The target is a ribosomal protein N-acetylase, an acetyltransferase from Pseudomonadota. The site is a helical patch of its surface, where aromatic and aliphatic side chains lie among acidic and other polar ones. The binder is a 113-residue nanobody, numbered sequentially along its chain rather than by an antibody convention. All structures and binding outcomes described here are computational predictions, not measurements.

The target sequence is: MPSSVNLFPEPIHTQSFSLEGVAESDFESLYAVASDPLIWEQHPESNRWQRDVFSVFFANGLANDLGCFVIRERLTQEVVGSTRYYGYDETDRCVRIGFTFLARKHWGTSANREIKDGMLERAFKLCESVLFDIGPENRRSITAVEKLGGVYSHTESPTKAVYVLKSSQWAPVG

The starting nanobody is: QVQLQESGGGLVQPGGSLRLSCAASGTLTSKNFLGWYRQAPGKERELVASIFGSGFAIYAESVEGRFTISRDNVKNTLYLQMNSLKPEDTAMYYCRDAISDSWGQGTQVTVSS

Predicted complex (target, then binder):
Amino acid sequence: MPSSVNLFPEPIHTQSFSLEGVAESDFESLYAVASDPLIWEQHPESNRWQRDVFSVFFANGLANDLGCFVIRERLTQEVVGSTRYYGYDETDRCVRIGFTFLARKHWGTSANREIKDGMLERAFKLCESVLFDIGPENRRSITAVEKLGGVYSHTESPTKAVYVLKSSQWAPVG
Amino acid sequence: QVQLQESGGGLVQPGGSLRLSCAASGTLTSKNFLGWYRQAPGKERELVASIFGSGFAIYAESVEGRFTISRDNVKNTLYLQMNSLKPEDTAMYYCRDAISDSWGQGTQVTVSS
């Protein structure tokens, strides 16, 4: 494998979703999802539903060099959320997945697992492990990572707990 | 790292206009998310307007239709055209790049008869 294989934003297609690179024109459709305060209630930055706060979140996604995606349902083309790679470390052979949010209609379904499996498949071609930075009070995200096989590693700050999923422990559903 | 310097503030009567400028010390790129913020005495700093590299702009509801944000990447300058000014627009106005979290020192706008 080339040592500099780019995790860059080629689309990721899953059975039910497409993940395509974010563009400036996606702002309003993503904000239509993100403006729901309940999406963020367990997140350390619980005010991301506010337009000005979300605009900075979105701008950081546009500036992301590793891959920031708009998530669409394949059947309807409806925008339902966003997710990103970040924090690639070639020496430790790891990358982070996060900044994920999904429309609440997809909570409690297989959607998050399906999306994460697609991202993990790409990540594990280069990396031995994937890290998840999760707010310690974000129980929904913690539960989701634990179901993937991720294990608590350490707390990096009062708002950041780190969970690790090794490629050897990952068993994709489908 | 960009350094930002505001200018163009001043005293103006209600209904008047002002144009604020923000000079950047470095080259502005698509990785800069520039905006104007304001802070009135005793209030928290709030977003007025932001602009992406393509020119797509986001406005606070209180200023939409009256204010126009623009950027000139050749001159490395951000602008805020403020029309139909009201006393409640009185504030210190700050230029910011939200990606680098760089702030200018501010320029005062006072709308008073």

At the outset, the binder's CDR1 places Phe33 against target Ser55, Val56 and Ala59, while Lys31 forms a salt bridge with target Asp65. In CDR2, Phe52 rests on target Glu24, Phe58, Ala59 and Leu62, Ser54 hydrogen-bonds to Glu24, and Phe56 and Ile58 meet Phe27. In CDR3, Ala98 touches target Val56, and Ile99 touches Ala59 and Asn60. Framework Leu47 lies against target Asp52. Every change is made in the binder, and each variant is built from and compared with the reference, the best design up to that point.

The first variant changes phenylalanine 33 to tyrosine, glycine 53 to alanine and isoleucine 58 to leucine, and is predicted to bind more tightly. Tyr33 preserves the ring's packing against target Ser55, Val56 and Ala59 and adds a hydrogen bond to Ser55. Ala53 only grazes Glu24, as glycine did, and Leu58 keeps the contact with Phe27. The new bond is a plausible source of the gain, although the changes are not separated. This variant becomes the reference.

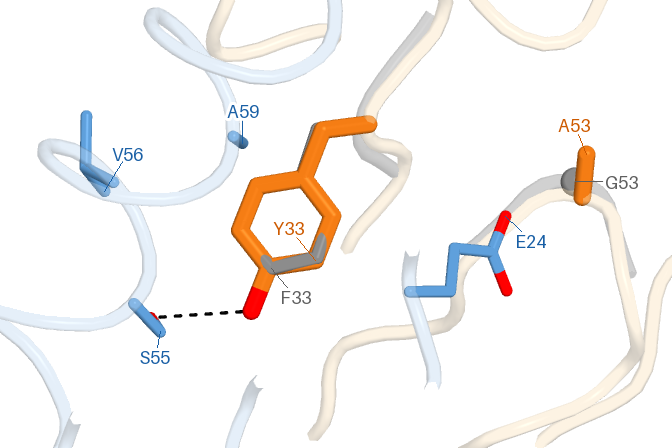
Phenylalanine 33 to tyrosine and glycine 53 to alanine near target Glu24, Ser55, Val56 and Ala59, with old side chains in gray, new ones in orange and target residues in blue. Dashes in these pictures mark polar contacts in a single prediction; the text counts only contacts that most of the models share.

Changing tyrosine 33 to histidine makes the modelled interaction much weaker. Histidine still reaches target Ala59 but loses Val56 and both the packing and the hydrogen bond at Ser55. Its smaller, more polar ring appears unable to span this stretch of helix.

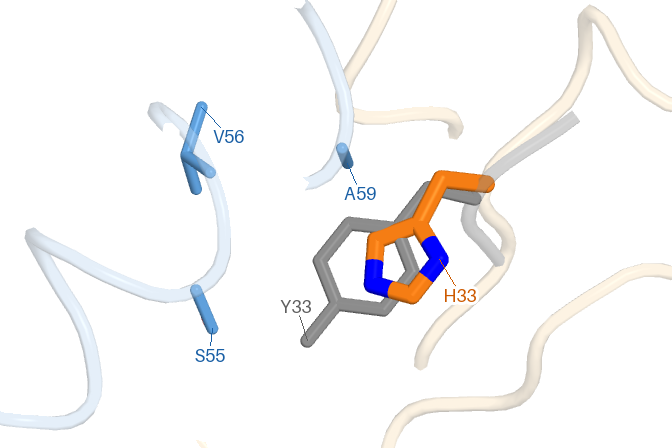
Tyrosine 33 to histidine, beside target Ser55, Val56 and Ala59.

With tyrosine 33 to leucine and leucine 58 to isoleucine, predicted affinity is far lower. Leu33 touches target Ser55 and Ala59, but offers no hydrogen bond and misses Val56. In CDR3, Ala98 also loses Val56 and Ile99 loses Asn60. Ile58 still meets Phe27, so suspicion falls mainly on position 33.

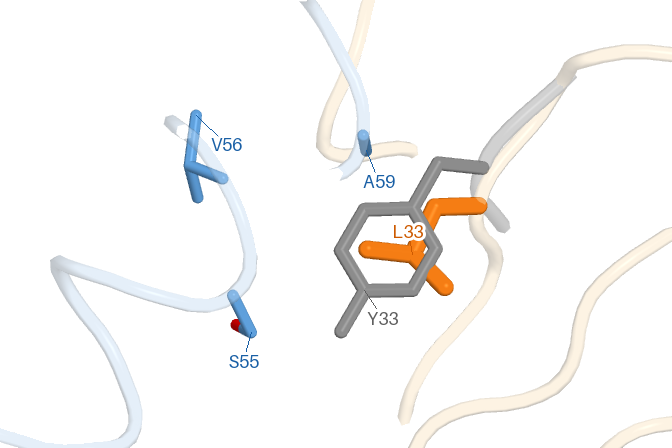
Tyrosine 33 to leucine, with target Ser55, Val56 and Ala59.

Tyrosine 33 to leucine on its own is predicted to diminish binding sharply. No reliable bound arrangement emerges, so new contacts cannot be described. Replacing the tyrosine is therefore enough for a large predicted loss, which suggests that hydrophobicity alone does not meet the needs of this position.

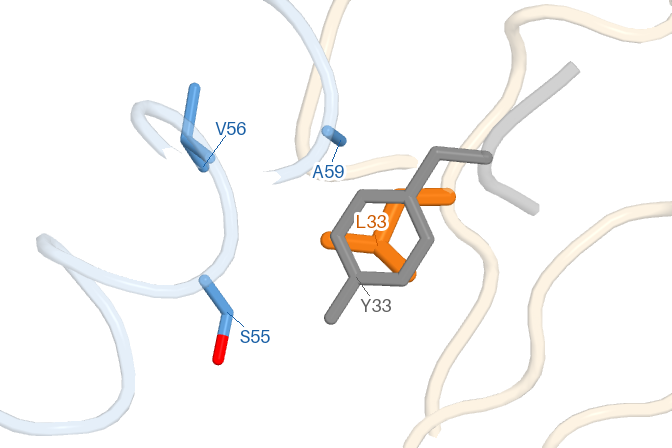
The single change of tyrosine 33 to leucine, near target Ser55, Val56 and Ala59.

The next variant combines lysine 31 to serine, serine 54 to threonine and phenylalanine 56 to leucine, and is predicted to bind far more weakly. In the reference, these positions supply the salt bridge to target Asp65, packing on Ala63 and Phe27, and hydrogen bonds to Glu24. The variant's placement is too uncertain to show which are lost, and no single change can be blamed.

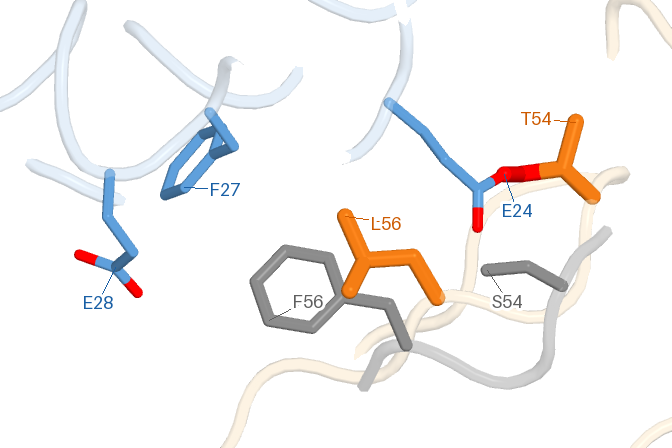
Serine 54 to threonine and phenylalanine 56 to leucine, with target Glu24, Phe27 and Glu28.

Serine 54 to leucine leaves predicted affinity about the same. The side-chain hydrogen bond to target Glu24 gives way to packing against that residue, while the backbone hydrogen bond persists. The serine hydroxyl thus seems dispensable. The reference keeps Ser54.

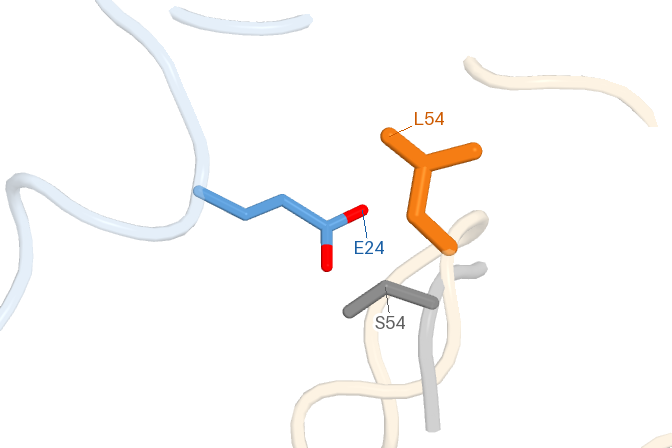
Serine 54 to leucine, beside target Glu24.

Changing serine 54 to isoleucine and alanine 98 to asparagine is predicted to destabilize the complex severely, and the binder cannot be placed with confidence. Isoleucine, like threonine and unlike leucine, branches next to the backbone and may strain the loop at target Glu24. Asparagine, however, puts a polar amide where alanine met the hydrophobic Val56, so either change could be responsible.

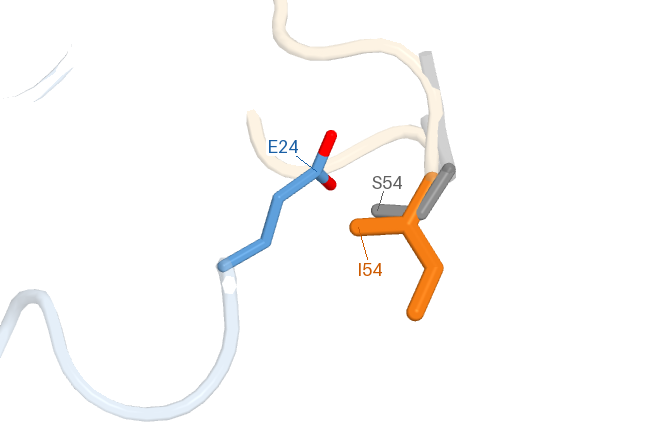
Serine 54 to isoleucine, beside target Glu24.

Serine 54 to glycine is predicted to boost binding. Gly54 retains the backbone hydrogen bond to target Glu24, and binder Phe56 gains both a backbone hydrogen bond and packing with the same glutamate. Lys31 loses its contact with target Ala63, and Ile99 its contact with Asn60. Glycine's conformational freedom probably lets the loop settle around the carboxylate, which is well suited to accepting bonds from backbone amides. This variant becomes the reference.

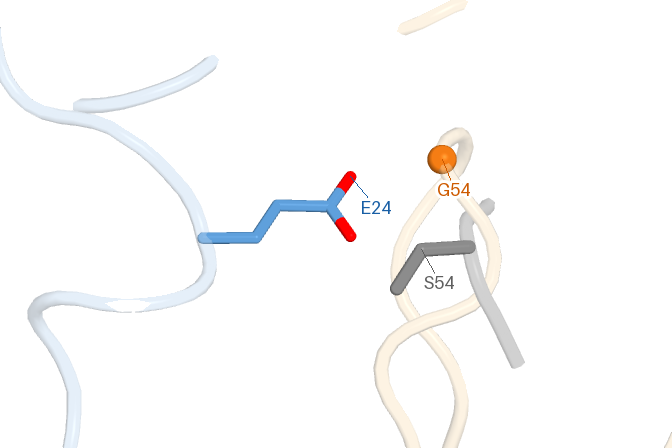
Serine 54 to glycine, beside target Glu24.

When tyrosine 33 is changed to leucine in this new background, the modelled interaction gets weaker. Leucine again touches target Ser55 and Ala59 without the hydrogen bond or the Val56 contact. Lys31 picks up Leu62 and Ile99 regains Asn60, but these additions apparently do not compensate.

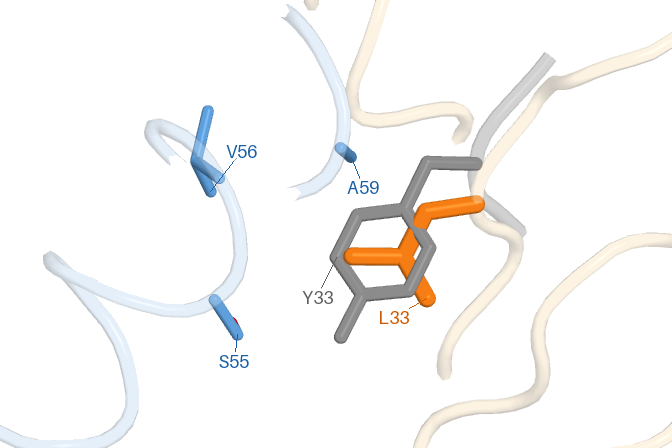
Tyrosine 33 to leucine in the Gly54 background, with target Ser55, Val56 and Ala59.

Arginine 96 to lysine, in CDR3, has essentially no effect on predicted binding. Neither side chain makes a lasting contact with the target, and the positive charge is conserved, so the interface has little to respond to. Arg96 stays.

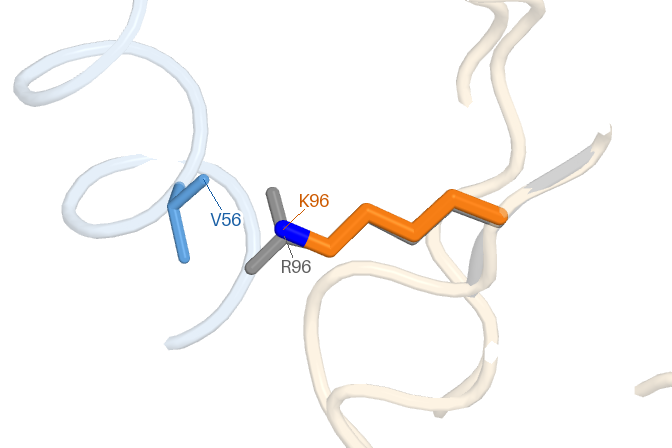
Arginine 96 to lysine, shown with target Val56.

Together, tyrosine 33 to serine, phenylalanine 52 to arginine and isoleucine 99 to methionine give a much lower predicted affinity. No dependable model of the complex results. Serine is probably too short to cover the helix as tyrosine does, and arginine brings a charge to the largely nonpolar surface of target Phe58, Ala59 and Leu62. All three original residues touch Ala59, and their individual contributions cannot be resolved.

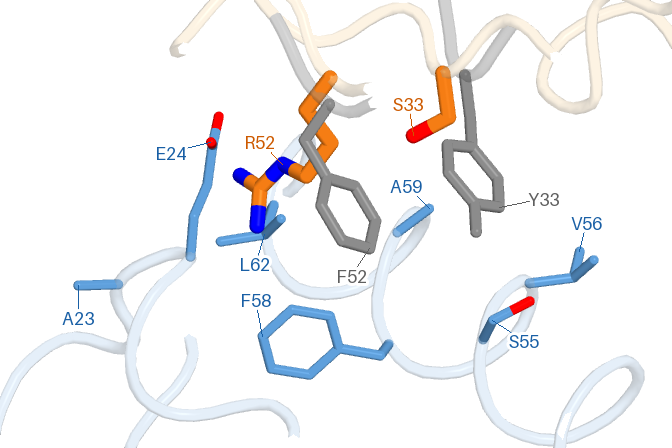
Phenylalanine 52 to arginine and tyrosine 33 to serine, laid onto the reference pose near target Glu24, Ser55, Val56, Phe58, Ala59 and Leu62.

A variant carrying leucine 58 to aspartate, alanine 98 to valine and isoleucine 99 to serine is predicted to bind much more weakly. Its position on the target is unresolved. Aspartate replaces the nonpolar partner of target Phe27 with a negative charge near Glu28, and serine removes hydrophobic bulk at Ala59. Both are plausible liabilities, while the effect of valine against Val56 remains unknown.

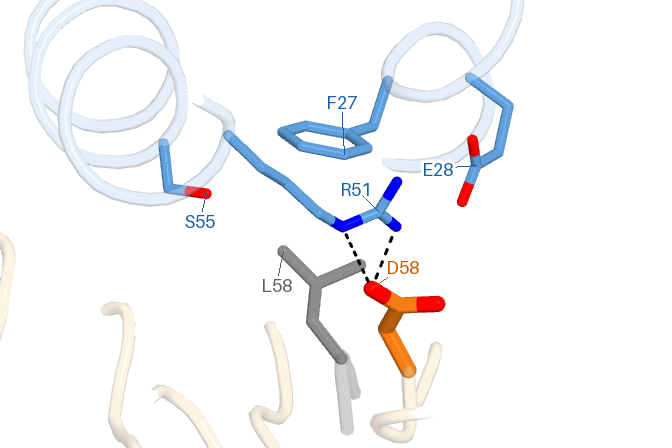
Leucine 58 to aspartate, with target Phe27, Glu28, Arg51 and Ser55.

Lysine 31 to tryptophan with phenylalanine 56 to asparagine is predicted to diminish binding greatly. Trp31 gives up the salt bridge to target Asp65 and finds no steady partner. Asn56 keeps the existing contacts with Glu24 and adds a hydrogen bond to its backbone. Elsewhere, Ala98 loses Val56 while Ile99 gains Asn60. An added hydrogen bond evidently does not guarantee a predicted gain, though the cost cannot be assigned to either change.

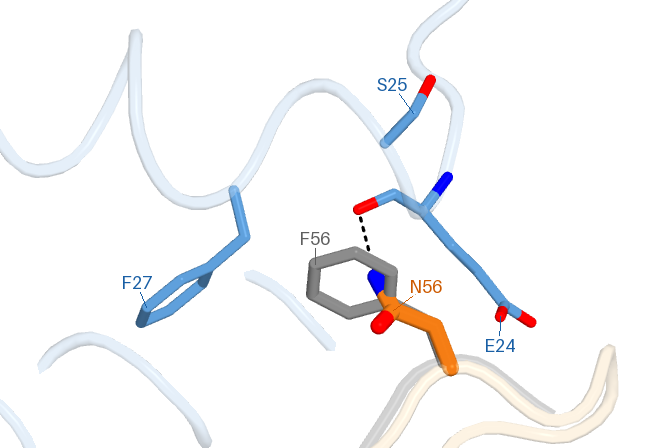
Phenylalanine 56 to asparagine, with target Glu24, Ser25 and Phe27.

After alanine 53 is changed to leucine, the modelled interaction is about as strong as before. In the current reference, Ala53 makes a backbone hydrogen bond to target Glu24, whereas leucine merely brushes that residue. Binder Phe56 gains packing on target Glu28, which may offset the loss. Ala53 is retained.

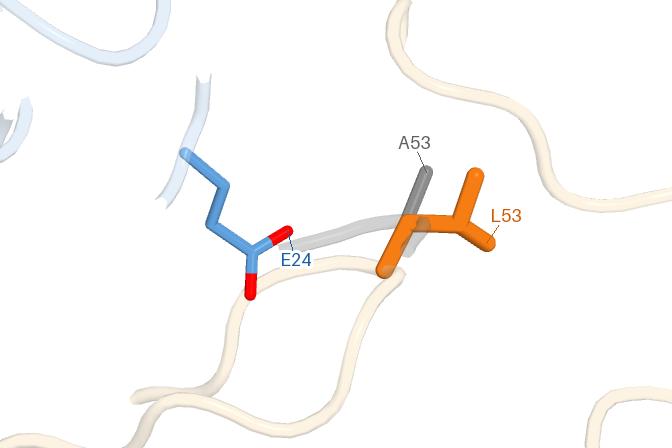
Alanine 53 to leucine, beside target Glu24.

Pairing tyrosine 33 to glutamine with phenylalanine 56 to leucine is predicted to destabilize the complex substantially. Gln33 hydrogen-bonds to target Ser55 and touches Ala59, but no longer packs against Ser55 or Val56. Leu56 keeps the Glu24 contacts and reaches Phe27, while Lys31 and Ile99 gain Ala63 and Asn60, respectively. The result suggests that the bond to Ser55 cannot substitute for the ring's packing, although Leu56 may share the cost.

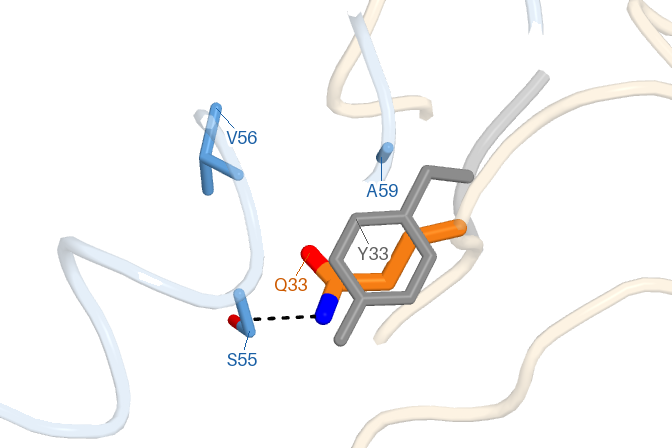
Tyrosine 33 to glutamine, with target Ser55, Val56 and Ala59.

With alanine 98 to leucine and serine 100 to glutamate, predicted affinity is higher. Leu98 offers target Val56 a larger hydrophobic surface than alanine did, whereas position 100 has no steady contact before or after. Binder Phe52 gains target Phe27 and Ile99 regains Asn60, while the salt bridge from Lys31 to Asp65 disappears. Fuller nonpolar packing is a likely explanation, but an indirect effect of Glu100 cannot be excluded. Both changes pass into the new reference.

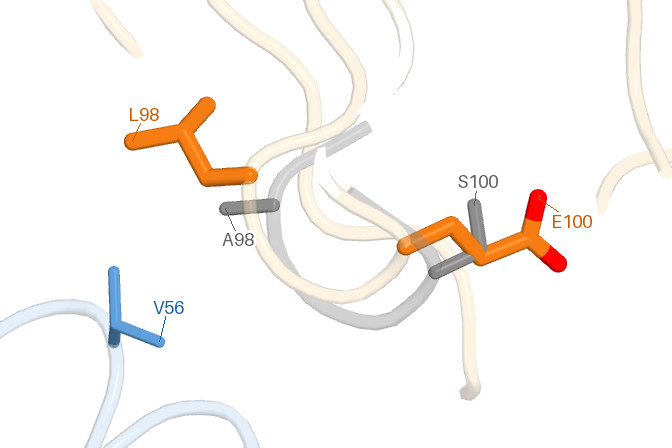
Alanine 98 to leucine and serine 100 to glutamate, shown with target Val56.

Changing tyrosine 33 to serine, glycine 55 to proline and leucine 58 to tryptophan makes the modelled interaction far weaker. No credible bound structure is obtained. Serine removes the ring from the target helix, proline lacks the amide hydrogen with which Gly55 can bond to target Glu24, and tryptophan may crowd Phe27. Any of these could contribute.

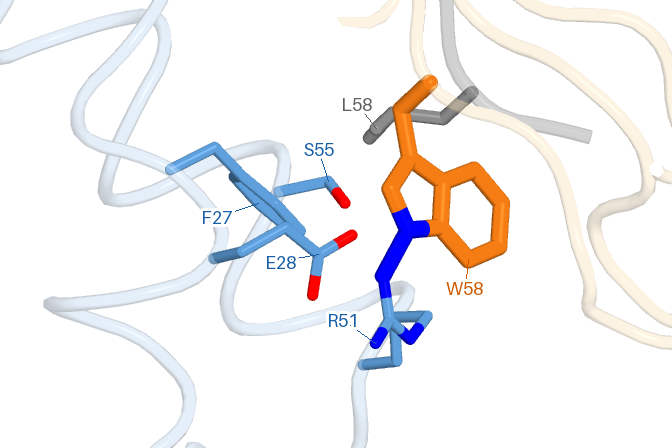
Leucine 58 to tryptophan, with target Phe27, Glu28, Arg51 and Ser55.

The best design overall is the reference established by the changes at positions 98 and 100. It differs from the start by Tyr33, Ala53, Gly54, Leu58, Leu98 and Glu100, has a confidently modelled interface, and is predicted to bind far more tightly than the starting nanobody.

Its sequence is: QVQLQESGGGLVQPGGSLRLSCAASGTLTSKNYLGWYRQAPGKERELVASIFAGGFALYAESVEGRFTISRDNVKNTLYLQMNSLKPEDTAMYYCRDLIEDSWGQGTQVTVSS

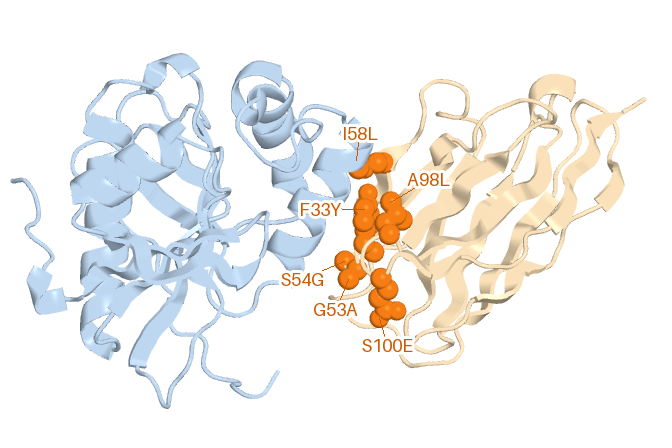
The final complex, with the target in pale blue, the binder in pale orange and the side chains that differ from the start as orange spheres.

For this target, the predictions favor a binder that covers the nonpolar helical surface and presents backbone hydrogen bonds to Glu24. The clearest preference is for tyrosine at binder position 33, lying across target Ser55, Val56 and Ala59 while bonding to Ser55. In CDR2, glycine is favored at position 54, where it joins the backbones of Gly55 and Phe56 in holding target Glu24. Hydrophobic residues complete the modelled interface: Phe52 on target Phe27, Phe58, Ala59 and Leu62, Leu58 on Phe27, Leu98 on Val56, Ile99 on Ala59 and Asn60, and framework Leu47 on Asp52. Positions 53 and 96 tolerate the single changes tried, and the salt bridge to target Asp65 appears dispensable.

The predictions argue most firmly against replacing Tyr33 with a smaller or non-aromatic residue. On the weaker evidence of combined changes, they also disfavor threonine or isoleucine at position 54, proline at 55, loss of the ring at 56, tryptophan at 58, and charged or polar side chains at the hydrophobic positions 52, 58, 98 and 99.